Interviewer: The target is a MoaD/ThiS family protein from a Deltaproteobacteria bacterium: MWRSSWPTMTRSRKVKVKIKFFAGLRKFSPDGDGFGELSIEDDSTVADILKALKVPPEKPSIILINGVHGDRDSSINDGDTISVFPPVAGG

The starting design is an 89-residue minibinder: SNHSLSYIVTMDEEDNYIFLRVPPVKNPERVKDAVYDIVRSSDLNFSVDIVETDDGSLIISVESDDDGEELKRLLKEIMRALEEILEQE

Here is the predicted structure of the unmutated complex.
Amino acid sequence: MWRSSWPTMTRSRKVKVKIKFFAGLRKFSPDGDGFGELSIEDDSTVADILKALKVPPEKPSIILINGVHGDRDSSINDGDTISVFPPVAGG
Amino acid sequence: SNHSLSYIVTMDEEDNYIFLRVPPVKNPERVKDAVYDIVRSSDLNFSVDIVETDDGSLIISVESDDDGEELKRLLKEIMRALEEILEQE
């Protein structure tokens, strides 16, 4: 990210996202109730959000962005709702 | 996991929750109503969330801070209701 060809755009632009954790992941929300609202850089991915909330990278399995299946590398937009689910055990 | 005409049920006894994935159904509102009715009738403090995904599947999460015996009973009721709905489709 820190490269010799820096963009001329505003780098500190923030977006607001809602994140919702399900089942055993609820404890990673800011208040421990499964819901959070975050202001984060506009070039952030889901992985960046999970890192900011200190979610171990192996725990999430299903990620939805506004109800649409995504993944850790998915980009985010202002006003997005991100839902994070643990792996399905069994089978 | 098998996605044909069935659903996947996960319960982790170390964490008191039910995590169900229901494959796409013709009437997702009927599934939602059944689950909410069962949880509401329990007179217990359960937290329930139901999310409909872009492929039409439903993800159902029911959580409790209490021990798992009531959660196991609730699971049995939910499974019976969902099996009945799926049979009618």

What does the site look like?

Designer: The target's strands present hydrophobic F22, L64 and F85, with positively charged K20 and, on a helix, R26. Its loops contribute A23 and G24, the stretch from G67 to H69, and the tail from P86 to G91. The structures and binding effects here are all computed predictions, with no laboratory measurement behind them. The starting binder has no reliably modelled position on the target.

Interviewer: The first round is D49K, in the binder's third strand. What does reversing that charge do?

Designer: The aspartate has no contacts we can trust, and the mutation is predicted to weaken binding. The complex stays too uncertain to show why. The starting design remains the template, meaning the best design so far, on which each round builds.

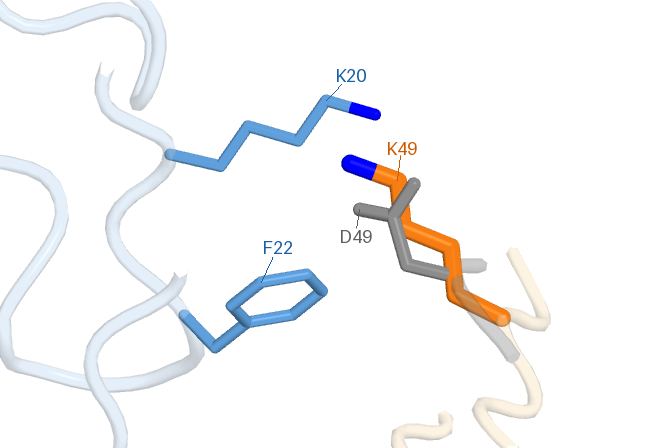
Binder mutation D49K near target K20 and F22, with the old side chain gray, the new one orange and target residues blue. Here and below, any dashes link polar atoms that lie close in one sampled model; the description keeps to bonds found in a majority of the models.

Interviewer: And T53A, along the same strand?

Designer: This trims a threonine with no known partner to a small alanine. Expected affinity is about the same, the placement is still unresolved, and T53 stays.

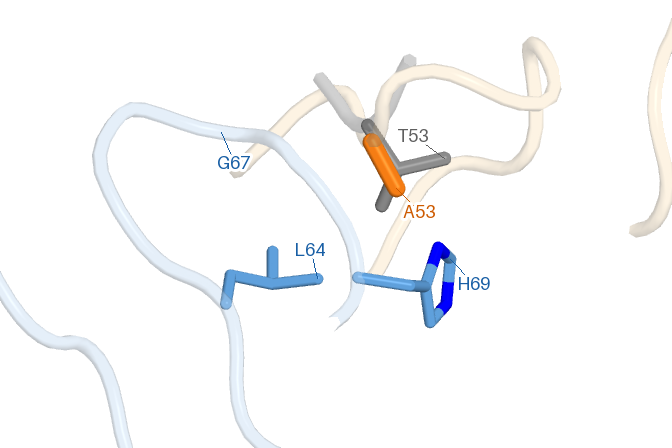
Binder mutation T53A with target L64, G67 and H69.

Interviewer: What about Y17H, in the second strand?

Designer: The tyrosine's contacts are unknown, and the predicted effect is negative. Histidine is smaller and more polar, but without a dependable structure I cannot connect that to the result.

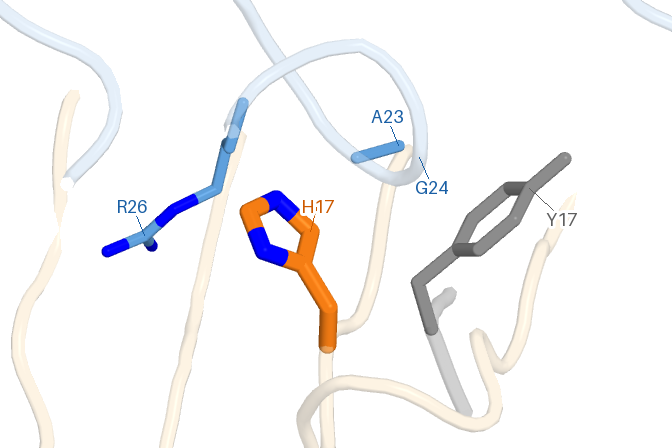
Binder mutation Y17H with target A23, G24 and R26.

Interviewer: Next come D15E and E63I together.

Designer: One lengthens an acid in the second strand, and the other makes an acid in the fourth hydrophobic. Neither original has an established partner. Predicted binding hardly moves, no clear arrangement emerges, and neither is kept.

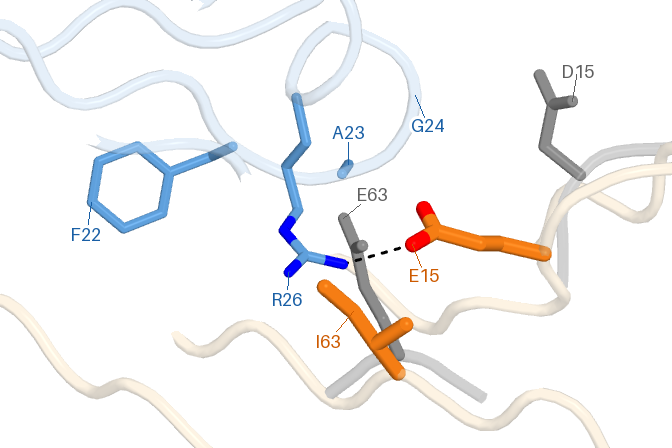
Binder mutations D15E and E63I with target F22, A23, G24 and R26.

Interviewer: How does Y17W fare?

Designer: The same unplaced tyrosine becomes a larger aromatic, and the predicted effect is neutral. What the tryptophan touches is equally uncertain, so the template stands.

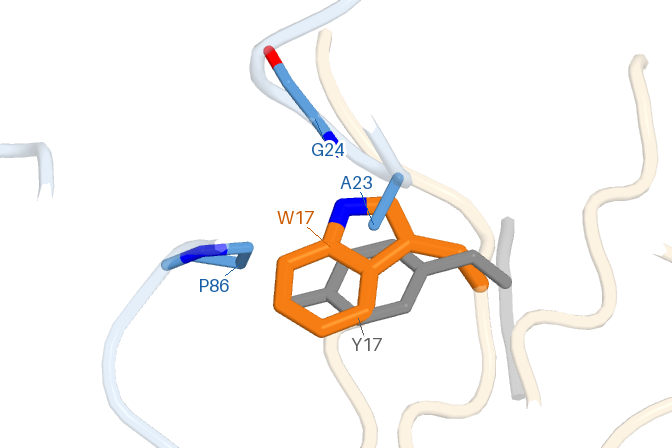
Binder mutation Y17W with target A23, G24 and P86.

Interviewer: And F19W with S47E?

Designer: These enlarge a ring in the second strand and add a charge in the third, at positions with no assignable contacts. The pair is expected to leave affinity much as it is. The binder still lacks a settled position, and both are dropped.

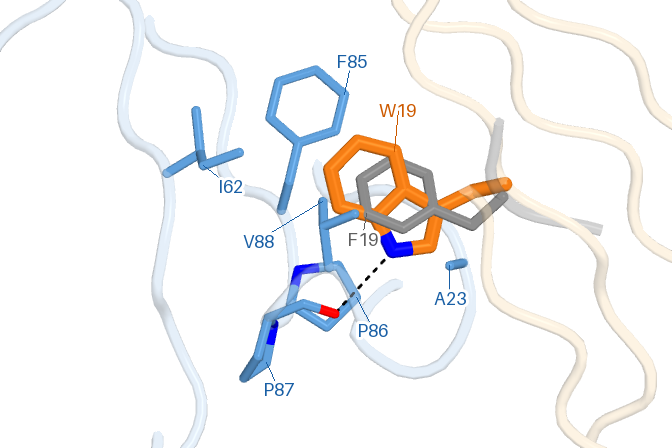
Binder mutation F19W with target A23, I62, F85, P86, P87 and V88.

Interviewer: What happens with F19Y and D54F?

Designer: The ring gains a hydroxyl, and a loop aspartate, also without known contacts, becomes aromatic. Together they are expected to reduce affinity. The structure is too doubtful to say which is responsible.

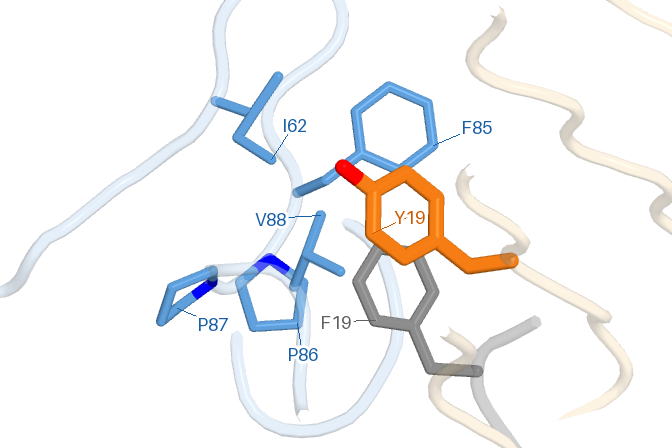
Binder mutation F19Y with target I62, F85, P86, P87 and V88.

Interviewer: Now I59F, in the fourth strand.

Designer: The isoleucine has no trustworthy contacts. Replacing it is predicted to strengthen binding, and the binder now takes a defined position, with F59 against target I62 and F85. A broad aromatic ring probably fills this hydrophobic patch better and helps anchor the sheet. This becomes the template.

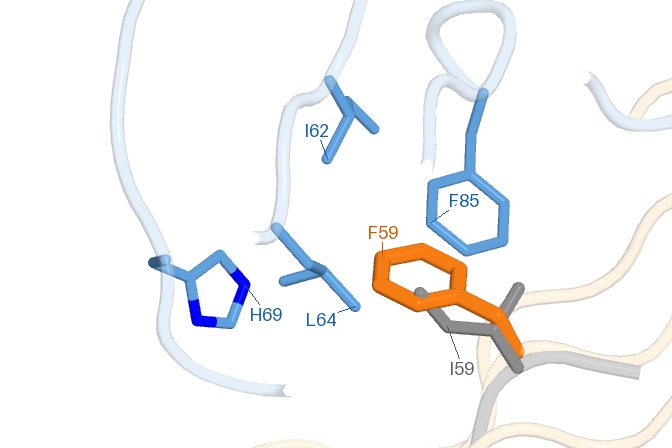
Binder mutation I59F with target I62, L64, H69 and F85.

Interviewer: What does I8P do in the first strand?

Designer: Binder I8 rests on target P86 and V88. With proline, predicted affinity is essentially unchanged. P8 keeps only V88, and binder Y7 loses its backbone hydrogen bond to target A89. Meanwhile binder D15 gains a salt bridge to target K27, and binder F19 reaches target I62 and P87. Gains and losses may cancel, and I8 stays.

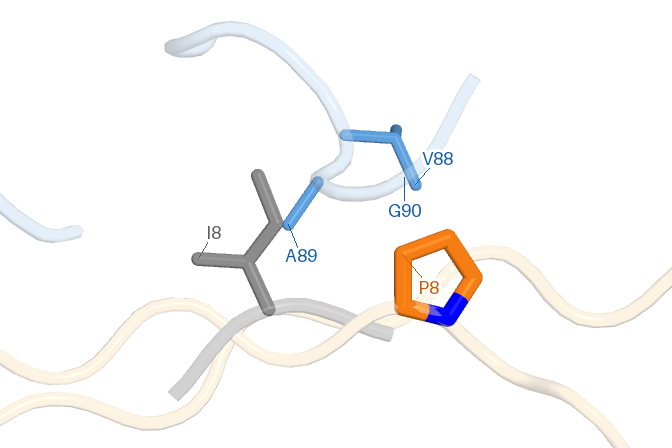
Binder mutation I8P with target V88, A89 and G90, the old binder laid onto the new pose.

Interviewer: And I8M with E63K?

Designer: Besides I8's packing, this involves binder E63, which lies against target R26, forms a salt bridge with it and hydrogen bonds to the target's A23 backbone. The predicted effect is neutral. M8 keeps P86, while K63 still touches R26 but loses both polar links. New contacts from binder Y17 to target G24 and binder F19 to target F22 may compensate. Neither mutation is carried forward.

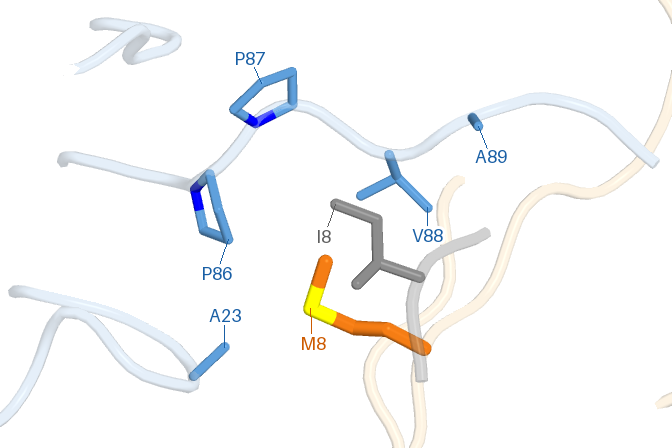
Binder mutation I8M with target A23, P86, P87, V88 and A89.

Interviewer: What about S57K, in the fourth strand?

Designer: The serine only grazes target H69. Lysine is expected to reduce affinity sharply, and the binder no longer has a reliable position. A long, charged side chain may not fit here, although the serine's faint contact does little to explain so large an effect.

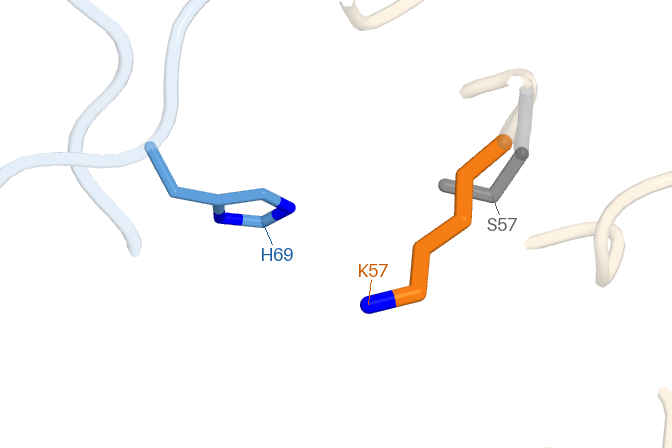
Binder mutation S57K with target H69.

Interviewer: How does Y17H do on the current template?

Designer: Here the tyrosine lies on target A23 and G24. This time predicted binding is about level. Histidine keeps only A23, but binder F19 and S61 gain packing on target F22, and binder F59 on target L64, perhaps offsetting the losses. Y17 stays. The same mutation can fare differently on different templates.

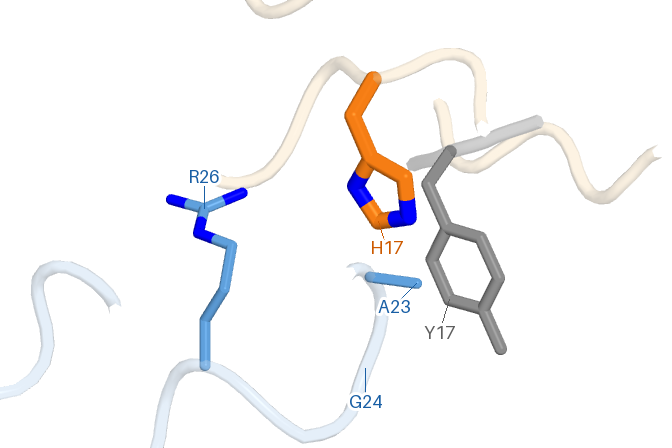
Binder mutation Y17H with target A23, G24 and R26.

Interviewer: Next, S6N and D54E.

Designer: Binder S6, in the first strand, touches target V88. Binder D54 pairs its backbone with target G67, sits against V68 and hydrogen bonds to H69. The predicted effect is negative. N6 keeps V88 and E54 keeps G67 and V68, but the H69 bond goes, as does binder T53's packing on H69. Glutamate may be too long for that geometry, though N6 could contribute too.

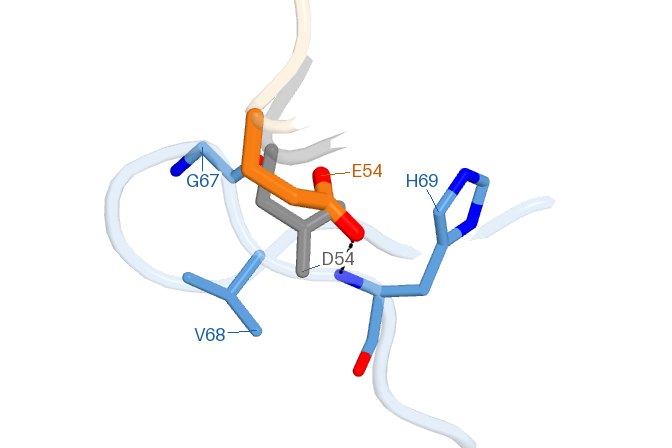
Binder mutation D54E with target G67, V68 and H69.

Interviewer: And T10S with S61E?

Designer: Binder T10, in the first strand, makes no lasting target contact, and S61, in the fourth, just brushes target F22 and A23. The pair is expected to enhance affinity greatly. E61 lies against F22 and hydrogen bonds to the A23 backbone, while S10 still has no steady partner. Binder D15 also gains a salt bridge to target R26, binder Y17 bonds to the target's G24 backbone, and binder F19 meets F22, although some contacts with the target's tail are lost. Glutamate's reach is a plausible explanation, but the mutations are not separated. Both enter the template.

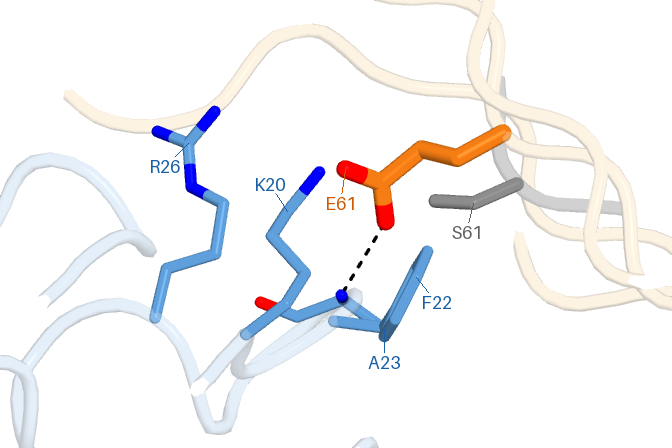
Binder mutation S61E with target K20, F22, A23 and R26.

Interviewer: What of I8K with D54G?

Designer: In this template, binder I8 touches target V88, and D54 holds target G67, V68 and H69, bonding to both the side chain and backbone of H69. The pair is predicted to weaken binding substantially. K8 finds no steady contact, G54 keeps only the backbone bond to G67, and binder T53 leaves H69. Losing grip in two separate places probably explains the size.

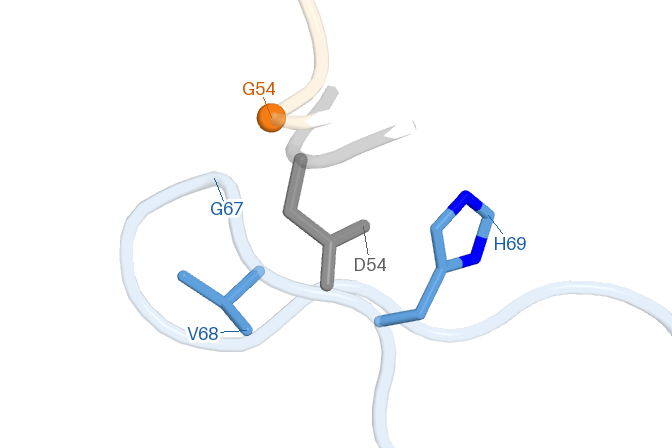
Binder mutation D54G with target G67, V68 and H69.

Interviewer: Then D49G and F59L?

Designer: Binder D49 forms a salt bridge with target K20, and F59 rests on target F85. These mutations are expected to reduce affinity. G49 loses its contact, while L59 touches target I62 and F85. Binder F19 and E61 both come away from target F22. Glycine may loosen the strand, or leucine may seat the sheet less well than an aromatic ring; the pair cannot tell us which.

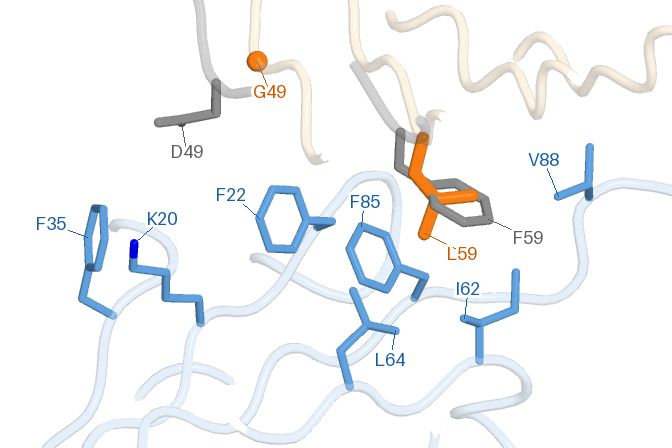
Binder mutations F59L and D49G with target K20, F22, F35, I62, L64, F85 and V88.

Interviewer: What does D54G do alone?

Designer: The aspartate starts with the same hold on target G67, V68 and H69, and the predicted effect is negative. Again only the G67 backbone bond survives, and binder T53 loses H69. This suggests the aspartate side chain secures the loop. The drop is smaller than with I8K included, so that lysine probably carries its own cost.

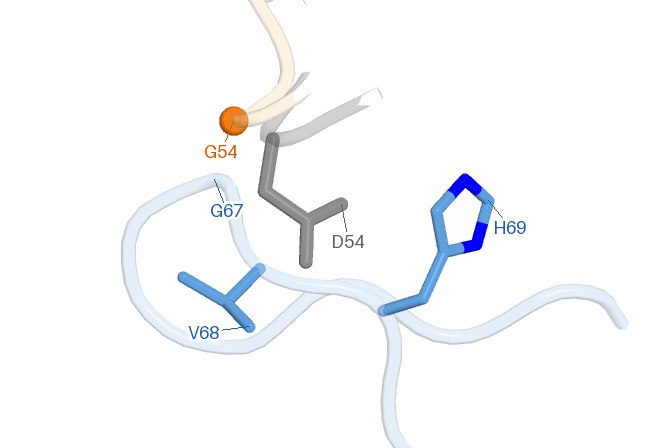
Binder mutation D54G with target G67, V68 and H69.

Interviewer: And Y17F with D49N?

Designer: Binder Y17 touches target A23 and hydrogen bonds to the G24 backbone, while D49 has its salt bridge to target K20. Together they are predicted to strengthen binding. F17 lies on both A23 and G24, and N49 rests against K20 without the charge pairing. Binder R21 gains packing and a hydrogen bond to the backbone at target G90, and binder S6 shifts from target V88 to A89. Better seating may outweigh the lost polar links, though neither mutation can take the credit alone. Both are kept.

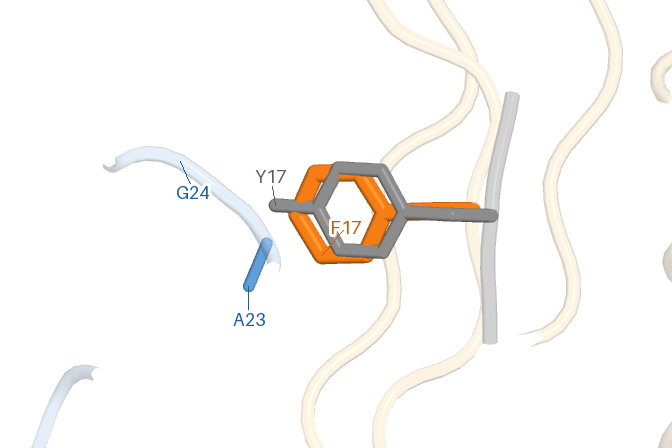
Binder mutation Y17F with target A23 and G24.

Interviewer: Which design comes out best overall?

Designer: That last template, carrying T10S, Y17F, D49N, I59F and S61E: SNHSLSYIVSMDEEDNFIFLRVPPVKNPERVKDAVYDIVRSSDLNFSVNIVETDDGSLFIEVESDDDGEELKRLLKEIMRALEEILEQE

Its interface is confidently modelled, and it is expected to bind far more strongly than the starting design.

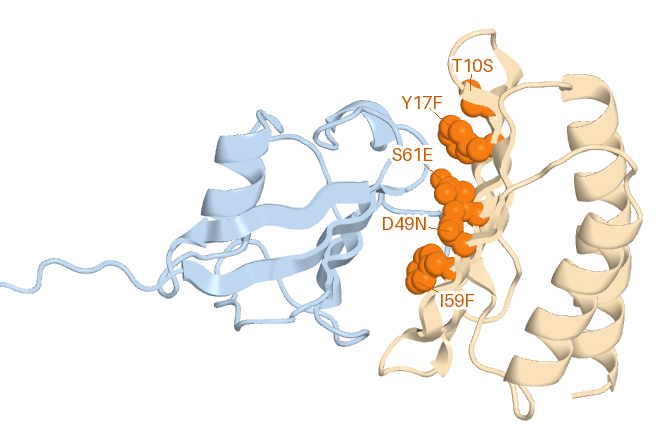
The whole final complex, with the target pale blue, the binder pale orange and side chains that differ from the start as orange spheres.

Interviewer: So what does this target want from a binder?

Designer: The predictions favor a sheet with a hydrophobic center and polar edges. Binder F59 sits on target F85, and is the one mutation with a predicted benefit on its own. Binder F19 covers target F22, A23, F85 and V88, binder V51 meets target F22 and L64, and binder F17 lies over target A23 and G24.

Around them, the favored design has a glutamate at 61, which reaches the target's A23 backbone and now forms a salt bridge with target K20. Binder D15 and E63 pair with target R26, though the charge at 63 seems dispensable, and neutral asparagine suits position 49. A short acid at 54, helped by binder T53, holds the target loop around H69. Binder S6, R21 and a nonpolar residue at 8 engage the target's tail.

The predictions argue against lysine at 57 and probably at 8, and against removing the D54 side chain. Lengthening D54, or combining glycine at 49 with leucine at 59, also looks unfavorable, though that evidence comes only from paired mutations.